Student: What surface of the target, a YdhG-like domain-containing protein, does this minibinder cover?

Tutor: It covers several aromatic-rich strands and their neighbouring loops.

Student: Here is the target: MRMPTYDLNGKWLVHFAGFKNHIGFYPQPEGIAAFKDKLSGYKTSKGAVQFPHNKPLPIDLIREIVRFRVDEQNKLLKLTDS

And the starting binder: ELEFIIDLSDDLIEDTDNPRVKRRFRRLRRLAERYLEEGRDSERVVQRLLRNIRRIIKAAQGMGYFPFESIRIFAAHNQ

Here is the predicted structure of the unmutated complex.
């Protein structure tokens, strides 16, 4: 599975990075704040969450967060189209 | 944007065993915090700081410190 960075209209949506003991996921502070309850089992910071290598990657949760970020950017685009 | 650089730097500081390399990442983190406070949060600035992070990793490898082989930064455009 690839760890992509999504870029919509020249803006970063999310990033990933691999480390010795975890994967860093960086969906910006909005993505962390909106999913704080579902991320409570992981170590988080303002704009990042750590997914330990010794646990399954929560792919469905990651997809929810990415979709949330995409939807935020699409709402901004719709406002500017009006 | 610059928050990503700050959070990435914190992970790199935690991941690195070499205190000289940690110090270089801390300096970069502090610069990113300063730019964020100044409202200089642009994609161009973020990409420049990412380039600097990659240079620090490469220099650390040149000094014989191999814990950075496990650090992978994925930057892909989804088309």

Tutor: Every structure and effect we discuss is computed from models of the interface, not measured. Mutations are in the binder, and each variant is compared with the running best, initially this design.

Student: Is Asp7Glu + Leu8Asn + Asp11Tyr predicted to bind more strongly?

Tutor: No, far more weakly, with no reliable pose. In the starting design's first helix, Asp7 hydrogen-bonds to the target's Ser45 and Gly47 backbone, and Asp11 to its His22, Tyr26 and Gln50. Larger side chains may not fit these polar sites, though Leu8Asn could contribute.

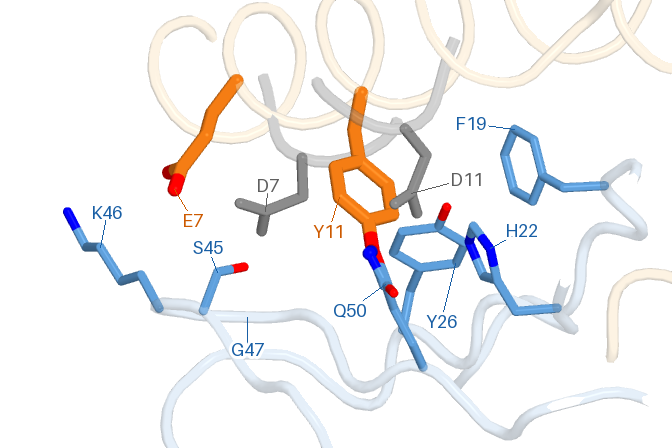
Binder Asp11Tyr and Asp7Glu, old side chains gray and new orange, with target residues including Tyr26, Ser45 and Gln50 in blue. Here and below, any dashes link polar atoms that lie close in one sampled model; some don't hold up in repeat predictions, and the text doesn't count them.

Student: Is Asp15His likely to hurt the interaction?

Tutor: Yes, the prediction worsens and the pose becomes uncertain. Asp15 lies against the target's Phe19 and hydrogen-bonds to its Lys20 backbone, a job that probably suits a carboxylate better than histidine.

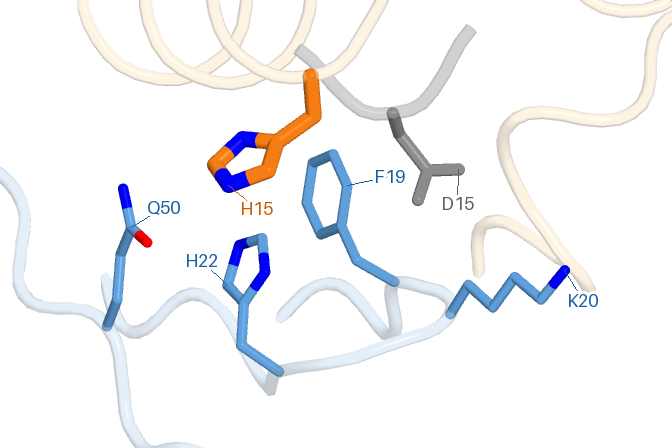
Binder Asp15His with target Phe19 and Lys20.

Student: Would Glu3Lys + Asp11Trp + Phe74Leu be expected to raise or lower binding?

Tutor: Lower it sharply; the model finds no convincing placement. Tryptophan cannot reproduce Asp11's hydrogen bonding, and Lys3 may repel the target's Lys46, which Glu3 touches. Phe74's contact with target Met3 is also at stake, so blame is unclear.

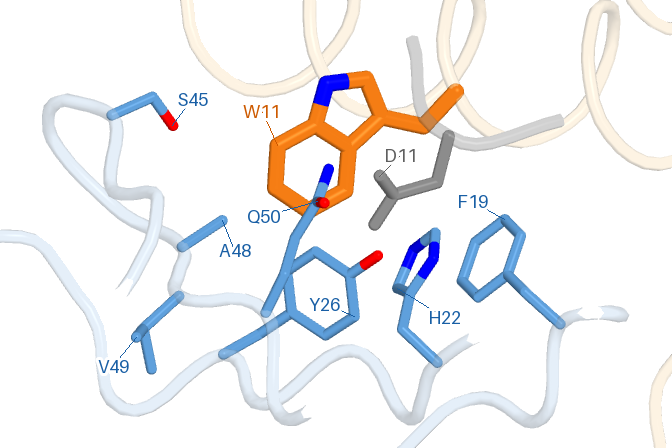
Binder Asp11Trp with target Phe19, His22, Tyr26 and Gln50.

Student: Is Glu3Thr + Asp11Val + His77Thr predicted to bind better?

Tutor: No, much worse, again without a dependable pose. Valine is small but cannot hydrogen-bond through its side chain. Asp11 is replaced in all three severe losses, suggesting its polar contacts matter, although it never changes alone.

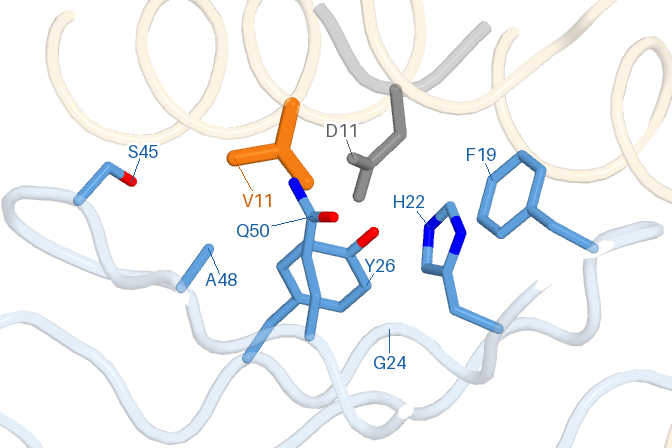
Binder Asp11Val with target His22, Tyr26 and Gln50.

Student: Might Asp15Glu + Ser42Thr + Gln61Leu hurt?

Tutor: Yes, predicted binding falls, and the placement is unreliable. Glutamate keeps Asp15's charge with a longer reach, while Ser42 and Gln61 have no lasting target contacts. The contacts don't identify a cause.

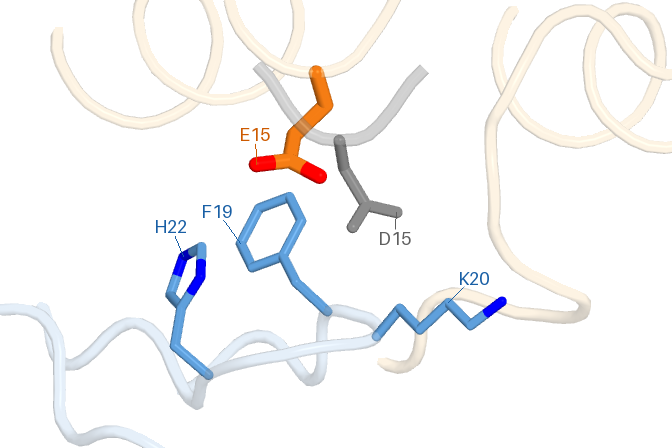
Binder Asp15Glu with target Phe19, Lys20 and His22.

Student: Should Glu1Met + Gln47Arg + Glu69Pro raise or lower binding?

Tutor: Raise it, the model predicts, making this the running best. Arg47, in the third helix, rests on the target's Trp12, which glutamine only grazes. Met1 still brushes target Gln28, and loop residue Pro69 now skims target Gly18 and Phe19, while Phe74 leaves target Met3. Better packing or a stiffer loop could help, but no mutation is isolated.

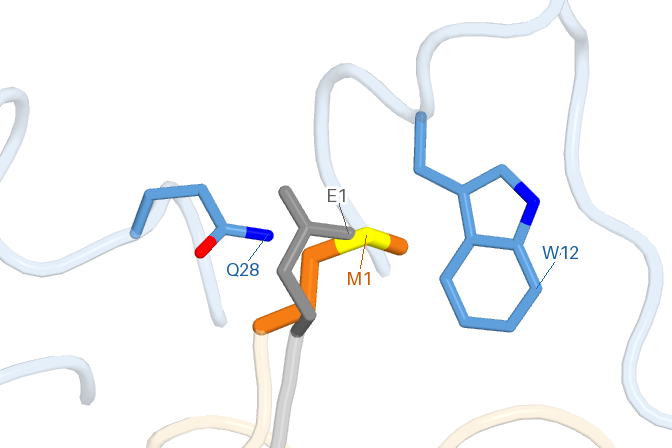
Binder Glu1Met with target Trp12 and Gln28.

Student: Is Glu3Gln + Asp15Glu + Val46Ala predicted to bind more strongly?

Tutor: Yes, and it becomes the running best. Gln3 touches the target's Lys46 as well as Pro29, Ala46 stays against its Trp12, and Glu15 preserves aspartate's contacts, so Asp15Glu is tolerable here. Met1 gains a backbone hydrogen bond to target Gln28, although the bonds from Asp11 to target His22 and Glu14 to target Gln50 disappear.

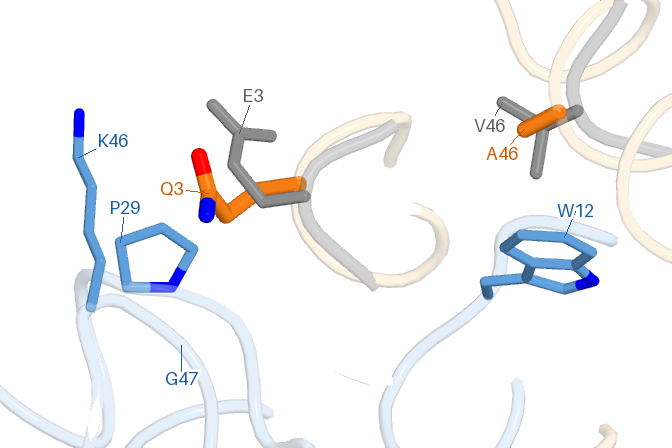
Binder Glu3Gln and Val46Ala with target Trp12, Pro29 and Lys46.

Student: Is Glu43Asp + Ile73Glu + His77Asn likely to do harm?

Tutor: Yes, predicted binding weakens and the binder shifts. Asp43 gains a salt bridge with the target's Lys11, but the binder's strand loses backbone bonds: from Arg72, Phe74 and position 77 to target Gly18, Phe16 and Tyr6/Asp7, respectively. Disturbed strand pairing probably outweighs the gain.

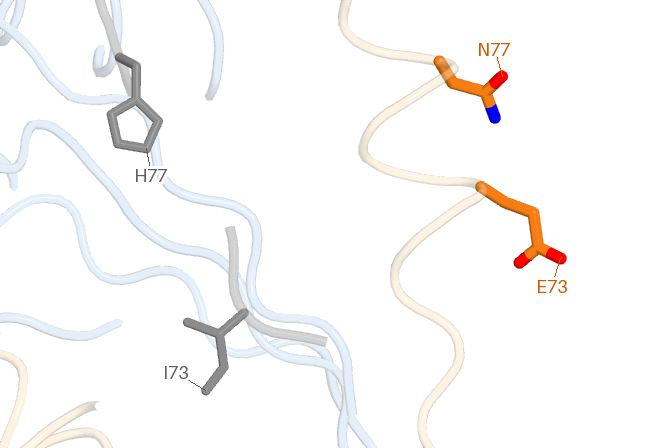
Binder His77Asn and Ile73Glu, with the old binder laid onto the new pose.

Student: Would Phe74Asp be expected to raise or lower binding?

Tutor: Neither; the prediction is about the same. Phe74's packing on the target's Met3 and Phe16 dwindles to a light touch on Phe16, and its backbone bond goes. Arg47 gains a salt bridge with target Asp7, perhaps compensating, though Glu43 brings a like charge nearby. The running best stands.

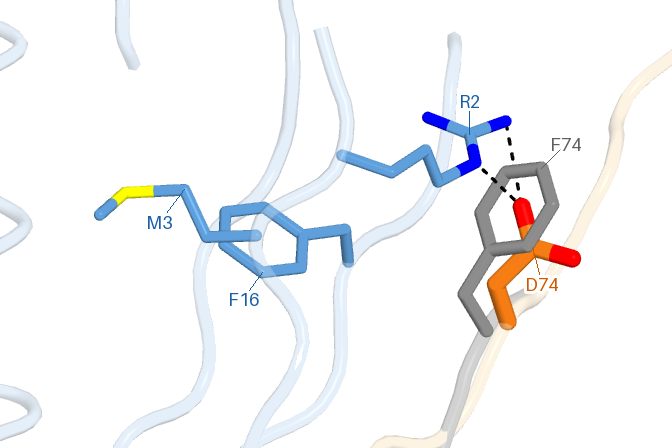
Binder Phe74Asp with target Met3 and Phe16.

Student: Is Arg47Gln predicted to strengthen binding?

Tutor: No, it appears comparable, so Arg47 stays. Glutamine also lies against the target's Trp12 here, although Ala76 loses its backbone bond to target Val14. The positive charge seems dispensable.

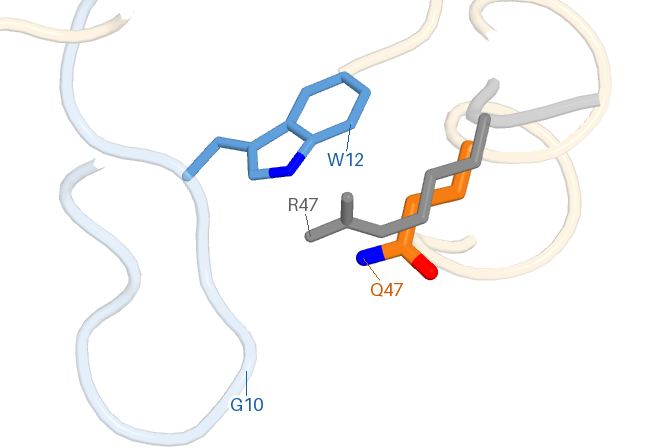
Binder Arg47Gln with target Gly10 and Trp12.

Student: Could Leu8Glu + Glu14Ser + Phe68Leu hurt?

Tutor: Yes, severely in the prediction, leaving no trustworthy pose. Leu8 sits against the target's Tyr26, Glu14 pairs with its Lys43, and Phe68 leans on its Lys20. Burying a charge, removing a salt bridge and shrinking a hydrophobic contact could each be costly.

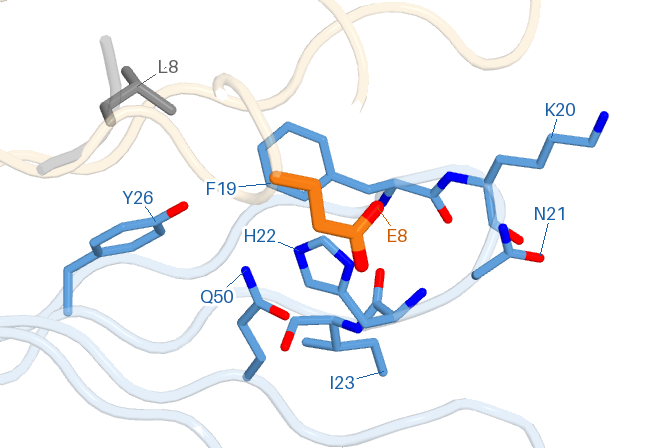
Binder Leu8Glu laid onto the earlier pose, with target Phe19, His22 and Tyr26.

Student: Should Phe74Gly raise or lower binding?

Tutor: Neither, by prediction, and it isn't kept. Glycine gives up the side-chain packing but retains the backbone bond to the target's Phe16. Together with Phe74Asp, this suggests the ring contributes little.

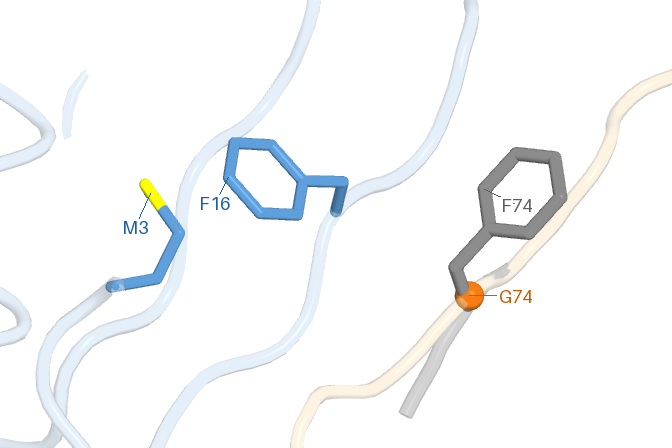
Binder Phe74Gly with target Met3 and Phe16.

Student: Is Ile53Val + Ile73Glu + His77Gln predicted to bind more tightly?

Tutor: No, more weakly, in a shifted pose. Position 53 has no steady target contact either way, and positions 73 and 77 lose theirs. Phe74 and Ala76 also lose backbone bonds to the target's Phe16 and Val14. Changing Ile73 and His77 together again seems to unsettle the strand.

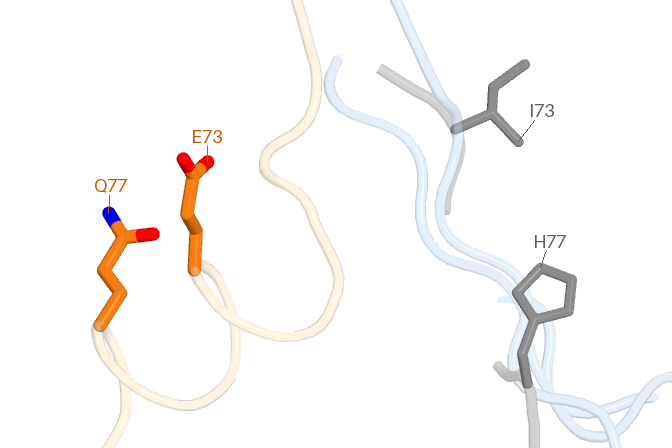
Binder His77Gln and Ile73Glu, with the old binder laid onto the new pose.

Student: Is Met1Leu + Phe4Ser + Ala75Val likely to hurt?

Tutor: No, predicted binding holds about level, so the running best stays. Phe4's packing on the target's Trp12, His15 and Tyr26 gives way to serine hydrogen bonds with its Gln28 and Gly47. Val75 and Ile5 now reach target Trp12, possibly making up for the missing ring.

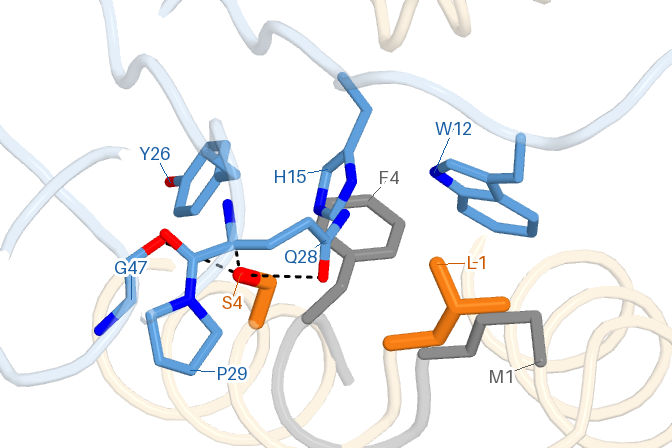
Binder Phe4Ser and Met1Leu with target Trp12, His15, Tyr26 and Gln28.

Student: Would Ser70Gly be expected to raise or lower binding?

Tutor: Raise it, most likely, so it is carried forward. Either residue only grazes the target's Gly18, but Asn78 now settles against its Leu13 and Gln73. Glycine's flexibility in the loop may let the following strand seat better.

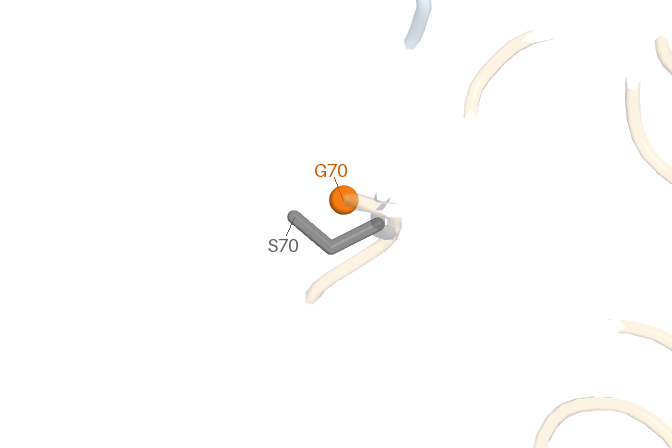
Binder Ser70Gly in close-up.

Student: Is Arg47Met + Gly70Lys + Phe74Gln predicted to bind more strongly?

Tutor: No, far more weakly. Met47 keeps touching the target's Trp12 but lacks arginine's hydrogen bond to its Gly10 backbone, and Gln74 keeps only backbone pairing with its Phe16. Leu8 leaves target Tyr26, and Glu43 loses contacts with target Lys11 and Trp12. Positions 47 and 74 tolerate other changes, so losing Gly70 is a suspect, though unproven.

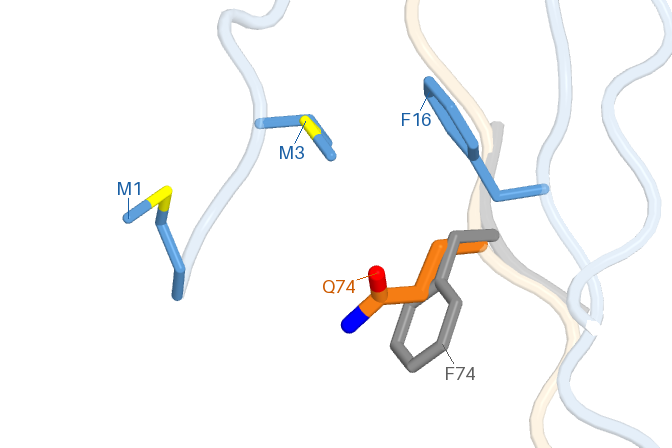
Binder Phe74Gln with target Met3 and Phe16.

Student: Is Ala46Val + Ile71Ala + His77Gln likely to hurt?

Tutor: Yes, the predicted loss is large, and the binder moves. Val46 still touches the target's Trp12, but position 77 and Phe4 no longer pack on it, and Glu43 loses its bond to that backbone. Ala71 brushes target Phe16 instead of Gly18 and Phe19. Any of the three could drive the shift.

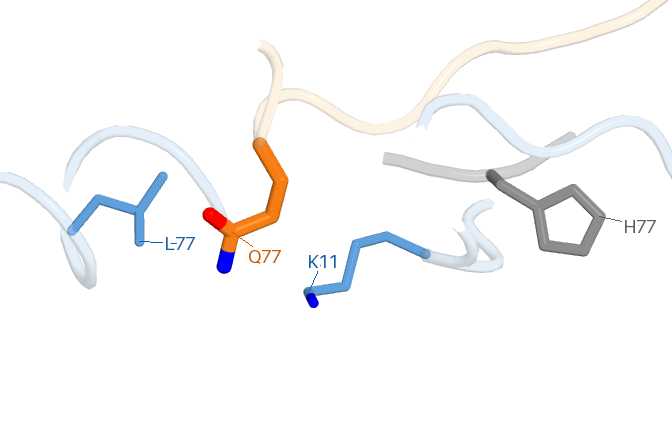
Binder His77Gln with target Lys11 and Leu77, the old binder laid onto the new pose.

Student: Which design is best overall?

Tutor: The one carrying Glu1Met + Glu3Gln + Asp15Glu + Val46Ala + Gln47Arg + Glu69Pro + Ser70Gly, predicted to bind far better than the start, with a confidently modelled interface.

Its sequence is: MLQFIIDLSDDLIEETDNPRVKRRFRRLRRLAERYLEEGRDSERVARRLLRNIRRIIKAAQGMGYFPFPGIRIFAAHNQ

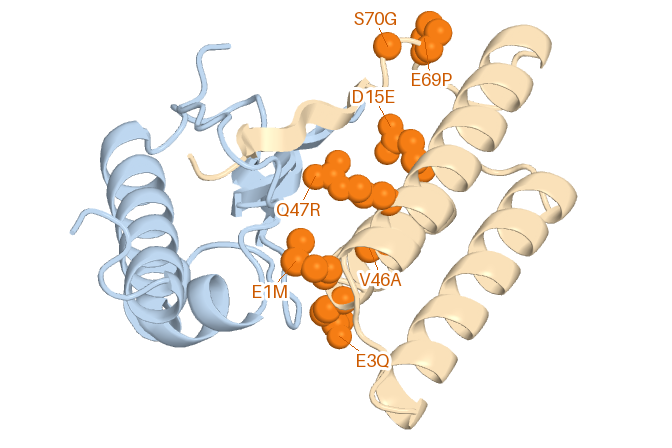
The final complex, target pale blue and binder pale orange, with side chains that differ from the start as orange spheres.

Student: So what does this target want from a binder?

Tutor: The predictions favor a first helix that mixes short acids with hydrophobic packing: Asp7 by the target's Ser45 and Gly47, Asp11 by its Tyr26 and Gln50, Glu14 by its Lys43, an acid at 15 by its Lys20 backbone, and Leu8 and Leu12 against its Tyr26 and Phe19.

They also favor covering target Trp12, here with binder Met1, Phe4, Ala46, Arg47, Leu50 and His77, and pairing the binder's strand with the target's backbone from Lys11 to Gly18, with glycine at binder position 70 leading in. Side-chain identity seems to matter less at binder positions 47 and 74.

Avoid histidine at binder position 15. Be wary too of replacing Asp11 or His77, or putting glutamate at 8 or 73, though those warnings come only from combined mutations.